Fitting a nanobody to a response regulator

The site on this response regulator posed a mixed chemical problem: nonpolar side chains, which favor burial, lay beside acidic and basic ones, which give up water reluctantly unless offered a polar partner. The binder was a nanobody. All structures and binding effects described here were computed, and none was tested by experiment.

Target sequence: MAEILVLDDVLDAVILVKKILTKQGHTVHTFTEEEQAIGFAGKNHIDLAILDIKLKKMSGIQVLEQLKKLNSTIKVIMLTGYPTIETAREAIELGAGEYCVKPIDKKELEAKVAEVLAR

Starting nanobody, numbered sequentially rather than by an antibody scheme: EVQLVESGGGLVQPGGSLTLSCAASGFPISILVAAWYRQAPGKKRELVAYINRIGKTDYMKSVKGRFTISRDNAKNSVYLQMNSLRAEDTAVYYCAAGFRRDDPATWGQGTLVTVSS

Predicted starting complex, target first:
């Protein structure tokens, strides 16, 4: 059971991820605004963040960097509809635990979250 | 640059076995899906076996039960175990990897498998 932060500027996306992971017994905090997500992570314990790359004010790569500065132990999964080798390499270099592509199978999401949390 | 290098091809008698290896470099294969394709002379390249990021697999009907695709993320490699080989399995075999099935971002150069008496 983990404290999970989900950030995506598309409301339906965060609702879906929350539904899936809450059924697995996790506590899920959803955000559509980057600053609110970062602020929450600065004030609260977060085990895992799931971040979209294309966001309105900051890229998810920039959010990843800021979360790691707040607490280097926060694990991060990038979840994007626009995968590129360049953004995947950047995410890995900044310490993301995983890089996943939308649409994601429910079983794949569950498996990747469990795997990253077990590290 | 992502590079894929296949190895393990060769000449084998019908009923024999081969293991194909695909070593990735320049990028962790762990965040990609992978597949083996093959192309026989005069034919179109066809998907033989597919493996997603969590190890779920799929196979073309004619190889199901004889071939096994696997991945070893620690060695940055993908494998194809080919058993009970038949003459119709003769082809150049290609390793492919990408973010989505049926949309490879990169291909290997291929390794020839010949099944003949």
């Amino acid at each position: 059971m983990a404290e999970i932060l989900v950030l995506d500027d598309v409301l339906d996306a965060v609702i879906l991820v929350k539904k899936i992971l809450t059924k697995q017994g996790h506590t899920v905090h959803t955000f559509t605004e980057e600053e609110q997500a970062i602020g929450f992570a600065g004030k609260n314990h977060i085990d895992l963040a799931i971040l979209d790359i294309k966001l309105k004010k900051m890229s998810g790569i920039q959010v990843l960097e800021q979360l790691k500065k707040l607490n280097s132990t926060i694990k991060v999964i990038m979840l994007t509809g626009y995968p590129t080798i360049e953004t995947a390499r950047e995410a890995i270099e900044l310490g993301a635990g995983e890089y996943c592509v939308k649409p994601i199978d429910k079983k794949e999401l569950e498996a990747k979250v469990a795997e990253v949390l077990a590290r | 640059e992502v590079q894929l290098v296949e190895s393990g091809g060769g000449l084998v008698q019908p009923g024999g076995s081969l293991t194909l290896s695909c070593a990735a470099s320049g990028f962790p294969i762990s965040i990609l899906v992978a597949a083996w394709y093959r192309q026989a002379p005069g034919k179109k390249r066809e998907l033989v076996a597919y493996i997603n990021r969590i190890g779920k697999t799929d196979y073309m009907k004619s190889v199901k039960g004889r071939f096994t695709i696997s991945r070893d993320n620690a060695k940055n490699s993908v494998y194809l175990q080919m058993n009970s080989l038949r003459a119709e399995d003769t082809a150049v075999y290609y390793c492919a990897a990408g973010f989505r099935r049926d949309d490879p971002a990169t291909w290997g150069q291929g390794t020839l498998v010949t099944v003949s008496s």

In the starting model, the nanobody's first binding loop, CDR1, lay against the target helix bearing Ile85, Ala88, Arg89 and Ile92. CDR2 met the target's Glu108 and Lys112, while CDR3 covered the area around its Pro83 and Val101. Each mutant was made from the best design so far and compared with it. Replacements always refer to the nanobody.

The first mutant was Arg53→Tyr, in CDR2. The arginine formed a salt bridge with target Glu108 and a backbone hydrogen bond with target Lys112, whose positive charge lay close to its own. The change seemed to do little to predicted binding. Tyrosine rested against Lys112 without either polar contact, so relief from repulsion may have offset the lost attraction.

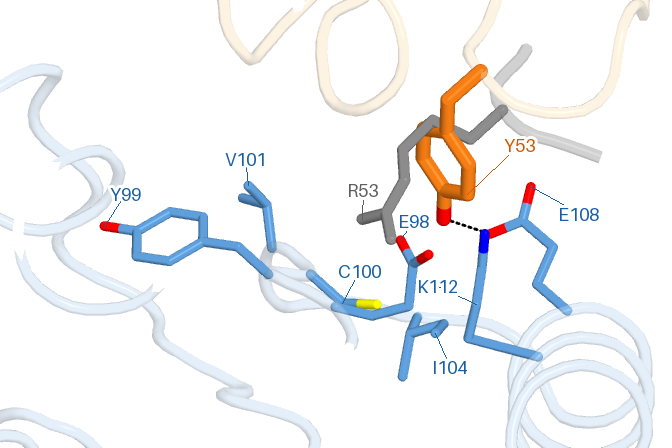
Arg53→Tyr near target Glu108 and Lys112, with the old side chain gray, the new one orange and target residues blue. Throughout, dashed lines are the polar contacts of just the one model drawn; only those that persist from model to model count as bonds in the text.

Lys56→Asn + Arg100→Ala replaced a CDR2 lysine that grazed target Asp105 and a CDR3 arginine that lay on target Val101 and hydrogen-bonded to the target backbone at Gly81 and Lys102. The predicted consequence for complex formation was a loss. No reliable bound arrangement emerged. Alanine cannot supply those hydrogen bonds, making it the likelier cause, although the replacements were not separated.

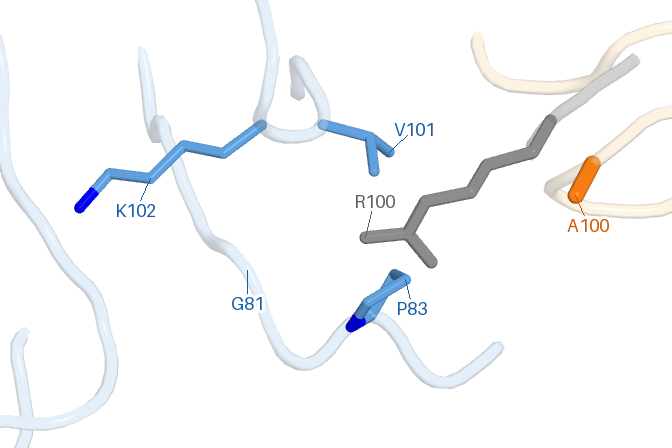
Arg100→Ala beside target Gly81, Pro83, Val101 and Lys102.

Ser30→Lys + Ile54→His changed a CDR1 serine with no lasting contact and a CDR2 isoleucine that leaned on target Glu108 and Lys112. For this pair, the model expected binding to hold. Neither new residue engaged the target steadily, and the salt bridge from nanobody Arg53 disappeared. Nanobody Leu32, Ala105 and Thr106 now met target Ile85, suggesting a shifted pose that traded one patch for another.

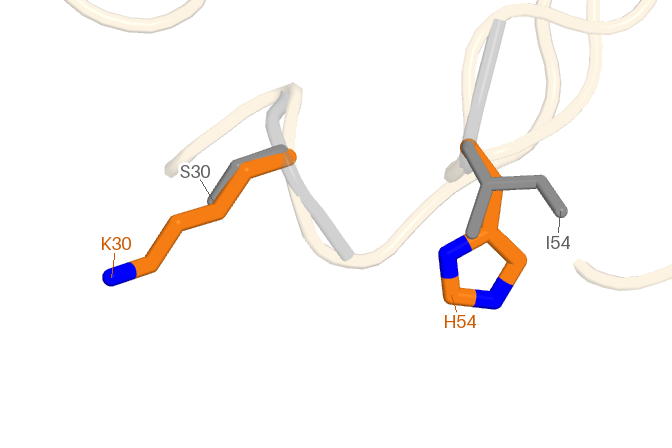
Ser30→Lys + Ile54→His, with the old binder overlaid on the new pose and no target residue near enough to draw.

Arg53→Trp + Arg100→Glu removed both the arginine paired with target Glu108 and the one bonded to target Gly81 and Lys102. The thing to know about this mutant is that it weakened the predicted interaction. Its placement was uncertain. Glutamate cannot donate hydrogen bonds to backbone carbonyls as arginine can, though the bulky tryptophan may also have contributed.

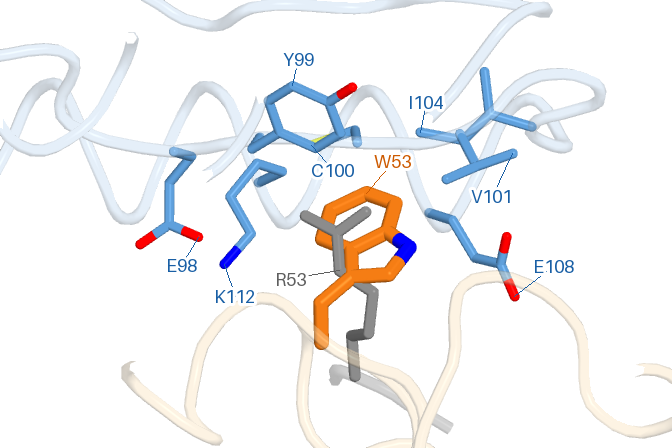
Arg53→Trp among target Tyr99, Val101, Glu108 and Lys112.

Ile31→Tyr + Phe99→Ile altered two nonpolar contacts. In CDR1, Ile31 touched target Tyr99, while in CDR3, Phe99 nestled among target Pro83, Thr84, Ile85, Ala88, Tyr99 and Val101. The change appeared to hurt modeled binding, and the complex was poorly defined. A smaller, branched side chain might not fill the ring's place, but this pair alone could not assign the blame.

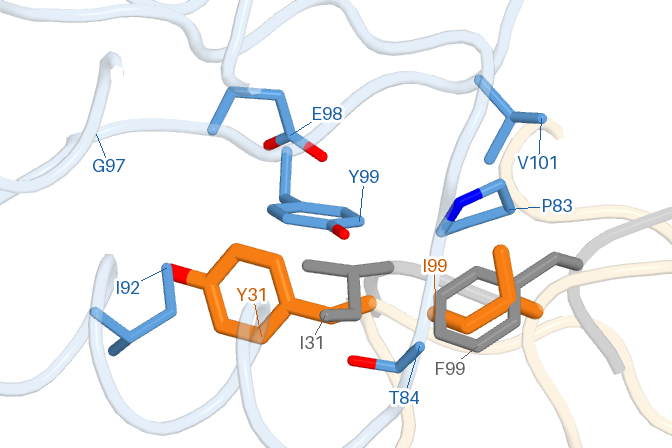
Ile31→Tyr + Phe99→Ile with target Pro83, Ile92, Glu98, Tyr99 and Val101.

Ile54→Met + Phe99→Tyr changed the isoleucine beside target Glu108 and Lys112 and the ring in the target's nonpolar patch. The computed result for complex formation was a loss, with no dependable structure to inspect. Burying tyrosine's hydroxyl without a partner could have been costly, although an effect of the flexible methionine could not be excluded.

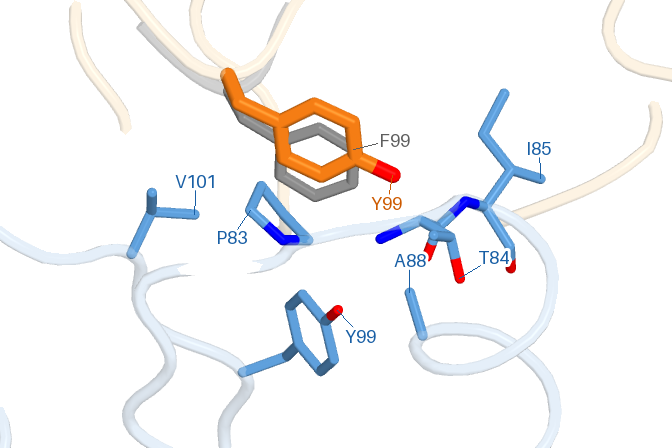
Phe99→Tyr amid target Pro83, Ile85, Ala88, Tyr99 and Val101.

Phe99→Leu changed only the ring that reached from target Pro83 and Ile85 to Tyr99 and Val101. For this replacement, the model expected binding to fall, and it could not place the nanobody with confidence. Since leucine is also hydrophobic, the patch probably depended on phenylalanine's size and flat shape as well.

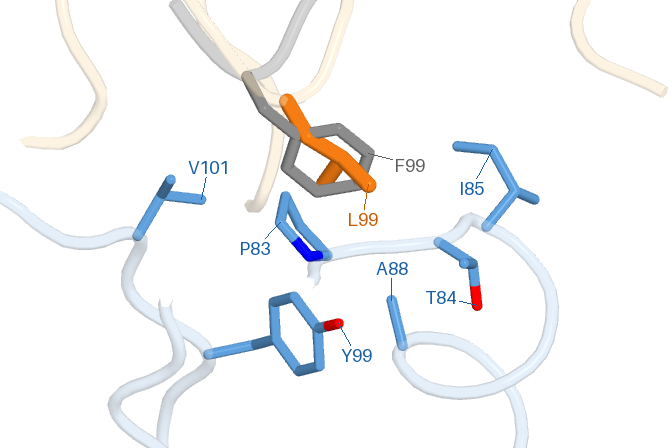
Phe99→Leu amid target Pro83, Ile85, Ala88, Tyr99 and Val101.

Gly26→Ala + Arg100→Ile replaced a CDR1 glycine that made a backbone hydrogen bond with target Arg89, along with the arginine reaching target Gly81 and Lys102. The main point was a weaker predicted interaction. No clear pose emerged. Isoleucine might preserve nonpolar contact with target Val101, but its side chain cannot hydrogen-bond, a plausible cost. Alanine's share remained unknown.

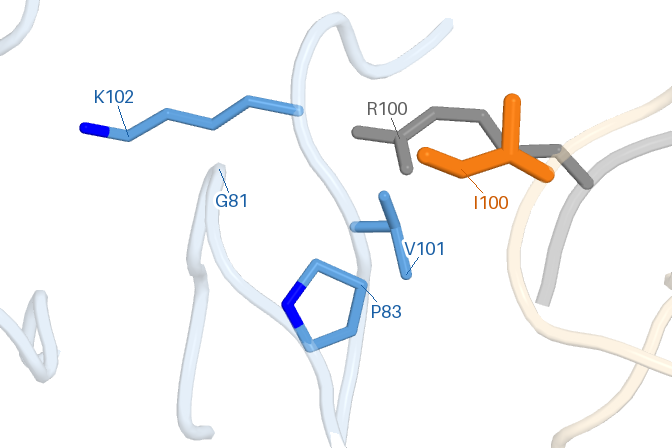
Arg100→Ile beside target Gly81, Pro83, Val101 and Lys102.

Arg53→Thr replaced the arginine that paired with target Glu108 while sitting near positive target Lys112. This change seemed to help predicted binding greatly, and the mutant became the best design so far. Threonine hydrogen-bonded to Glu108, and nanobody Arg100 gained contact with target Pro83. The small neutral residue probably removed repulsion while keeping a polar link to Glu108, whereas tyrosine had done only the former.

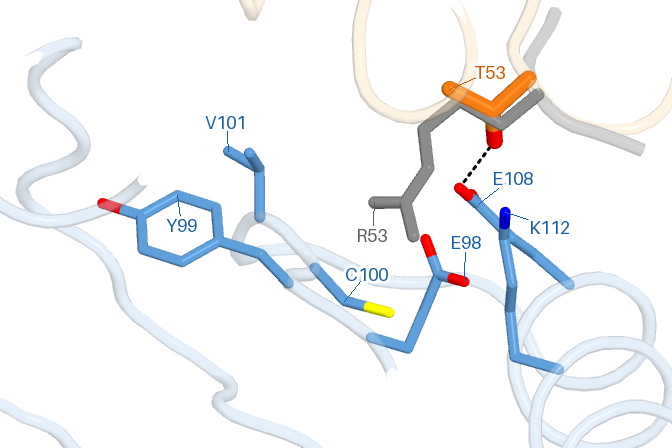
Arg53→Thr near target Tyr99, Val101, Glu108 and Lys112.

With Thr53 in place, Phe99→Ile + Ala105→Ile changed the ring in the target's nonpolar patch and a CDR3 alanine that had no consistent contact. The predicted consequence for complex formation was a large loss. The bound geometry was unresolved. Losing the ring was the likely cause, given the leucine result, so little could be learned about position 105.

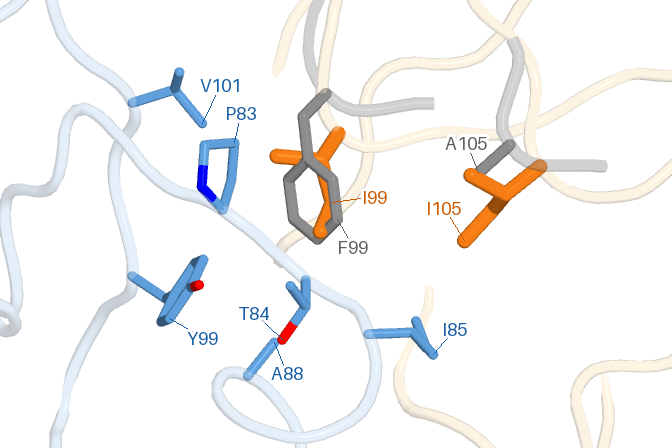
Phe99→Ile + Ala105→Ile with target Pro83, Ile85, Ala88, Tyr99 and Val101.

Gly26→Ser + Ser30→Arg altered CDR1, where the glycine bonded through the backbone with target Arg89 and the serine only brushed target Lys112. The model expected binding to rise, and both replacements joined Thr53 in the best design so far. Ser26 kept the backbone bond, and nanobody Glu1 gained a salt bridge with Arg89. Arg30 formed a salt bridge with target Glu98 and a hydrogen bond to the backbone of target Gly97. Its reach plausibly outweighed repulsion from nearby target Arg119, though neither replacement was tried alone. Lysine at position 30 had found no partner in a different background, so charge alone may not suffice.

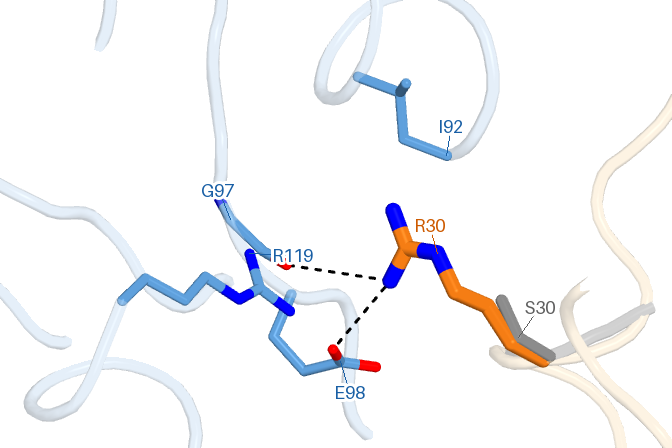
Ser30→Arg near target Ile92, Gly97, Glu98 and Arg119.

Phe27→Pro + Arg100→Asp replaced a CDR1 ring lying on target Ile85, Ala88 and Arg89, and the arginine spanning target Gly81, Pro83, Val101 and Lys102. What mattered here was a much weaker predicted interaction. Proline still touched Ile85 and Ala88, but aspartate made no stable contact. At Arg89, nanobody Ser26 gained a hydrogen bond while Glu1 lost its salt bridge. The missing arginine contacts and reduced CDR1 packing may both have contributed.

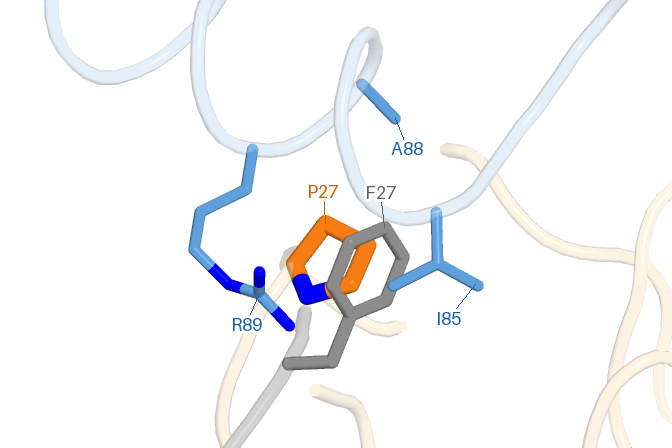
Phe27→Pro against target Ile85, Ala88 and Arg89.

Ser26→Trp + Thr53→Arg changed the residues hydrogen-bonded to target Arg89 and Glu108, respectively. The pair seemed to hurt computed binding. Tryptophan kept the backbone bond, while arginine restored the Glu108 salt bridge, touched target Val101 and made a backbone bond with target Lys112. These contacts did not explain the decline, although it agreed with the earlier preference for threonine.

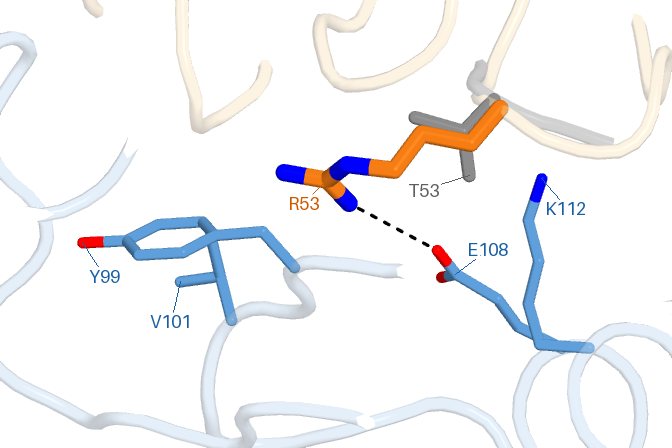
Thr53→Arg among target Tyr99, Val101, Glu108 and Lys112.

Ile31→Tyr, on its own, replaced the isoleucine resting on target Tyr99. The predicted effect on complex formation was negligible, and it was not kept. Tyrosine lay against target Ile92 and Glu98 instead. Nanobody Phe27 also reached Ile92, and Thr53 and Ile54 gained contacts with target Lys112, but Arg30 lost its bond to target Gly97. The gains and losses apparently balanced.

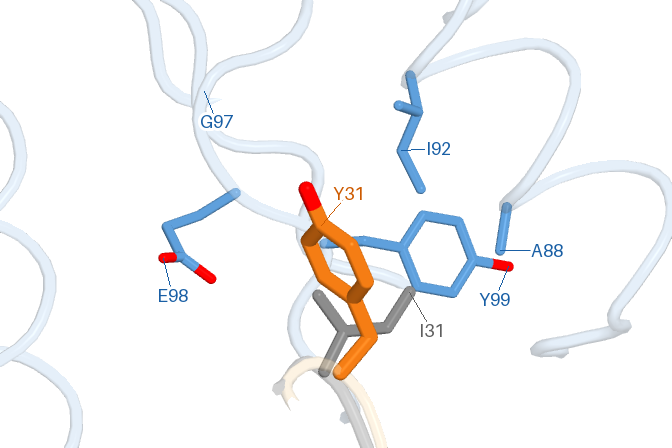
Ile31→Tyr near target Ala88, Ile92, Gly97, Glu98 and Tyr99.

Arg30→Trp + Thr53→Asn replaced the arginine bonded to target Gly97 and Glu98 and the threonine bonded to target Glu108. The model expected binding to fall sharply. Tryptophan merely skimmed Glu98, and asparagine made only a backbone bond with target Lys112. Nanobody Ile31 gained contact with target Ile92, but Glu1 lost its salt bridge and Arg100 its bond to target Gly81. Leaving both target glutamates without these polar partners probably accounted for much of the loss.

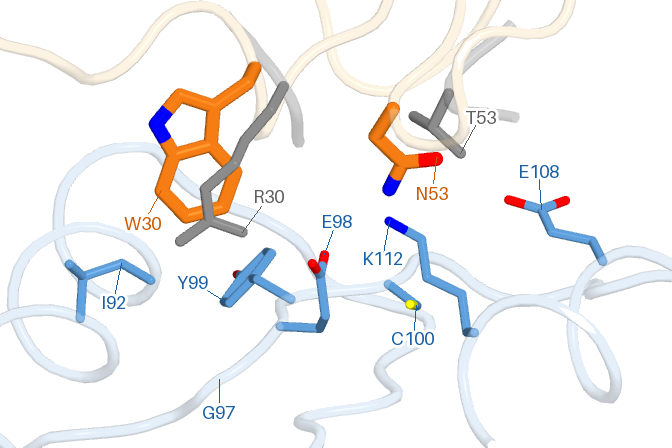
Arg30→Trp + Thr53→Asn with target Gly97, Glu98, Glu108 and Lys112.

Ile31→Tyr + Asp103→Ala changed the isoleucine on target Tyr99 and a CDR3 aspartate with no persistent contact. The thing to know is that the predicted interaction stayed about the same, so neither replacement was kept. Tyrosine again met target Ile92 and Glu98, while nanobody Arg30 released target Gly97. Alanine found no partner, suggesting that position 103 mattered little here.

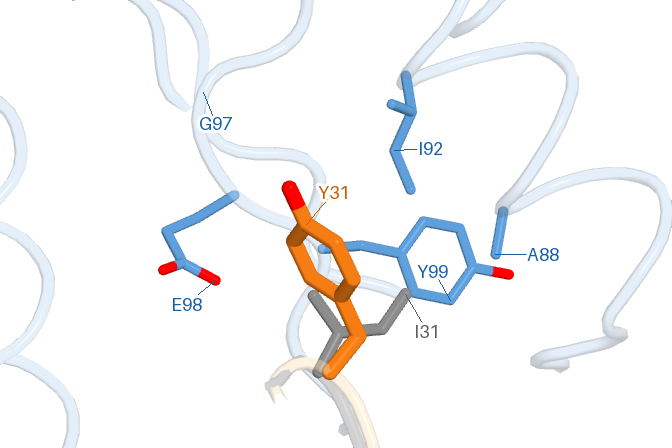
Ile31→Tyr, from the pair with Asp103→Ala, near target Ile92, Glu98 and Tyr99.

Ile31→Tyr + Ala105→Val changed the same isoleucine on target Tyr99 and the CDR3 alanine that lacked a regular contact. This change seemed to help predicted binding, and both replacements were kept. Tyrosine made much the same trade as before, while valine settled against target Ile85. Because tyrosine alone had been neutral, the gain pointed to valine, at least alongside Tyr31. Its extra methyl groups probably covered nonpolar surface beyond alanine's reach.

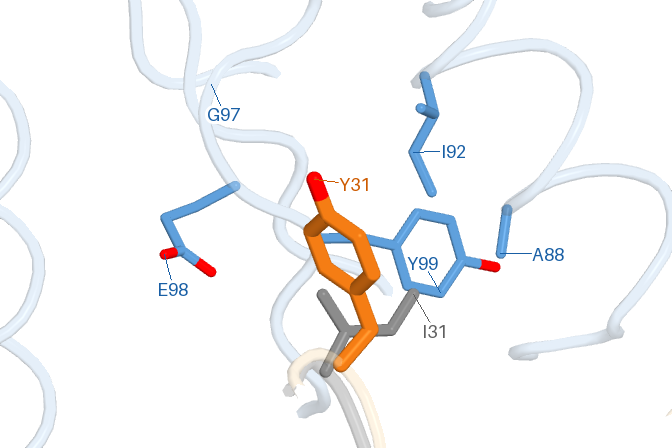
Ile31→Tyr, from the pair with Ala105→Val, near target Ile92, Glu98 and Tyr99.

The best design overall carried Gly26→Ser + Ser30→Arg + Ile31→Tyr + Arg53→Thr + Ala105→Val. It ranked far above the start in predicted binding, and its interface was modeled with confidence.

Final sequence: EVQLVESGGGLVQPGGSLTLSCAASSFPIRYLVAAWYRQAPGKKRELVAYINTIGKTDYMKSVKGRFTISRDNAKNSVYLQMNSLRAEDTAVYYCAAGFRRDDPVTWGQGTLVTVSS

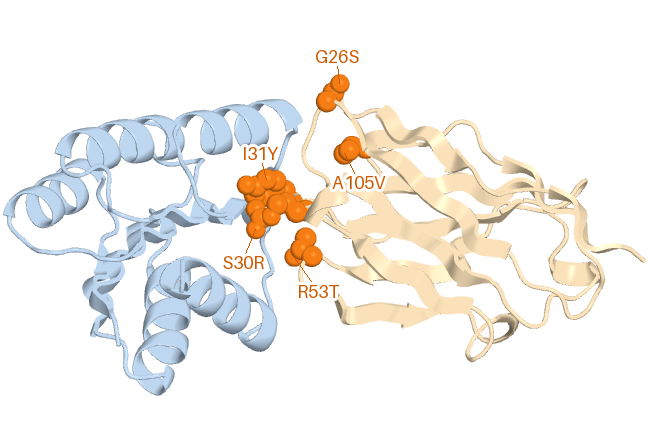
The whole final complex, with the target pale blue, the nanobody pale orange and side chains that differ from the start as orange spheres.

The predictions favored a binder anchored by CDR3, with Phe99 filling the target's nonpolar patch and Arg100 bonding to the target backbone at Gly81 and Lys102. Every mutant that changed either fared worse, although only Phe99 was replaced alone. Around this core, they favored nonpolar cover for target Ile85 from nanobody Val2, Phe27 and Val105. Position 31 accepted isoleucine or tyrosine, and position 26 contributed through a backbone bond.

At the charged edges, the predictions favored a long arginine at nanobody position 30 to reach target Glu98, and a small, neutral threonine at 53 to hydrogen-bond with target Glu108 and Lys112. They argued against placing a positive charge beside Lys112, stripping those glutamates of their partners, putting nonpolar or acidic residues at nanobody position 100, or exchanging the ring at 99 for an aliphatic side chain.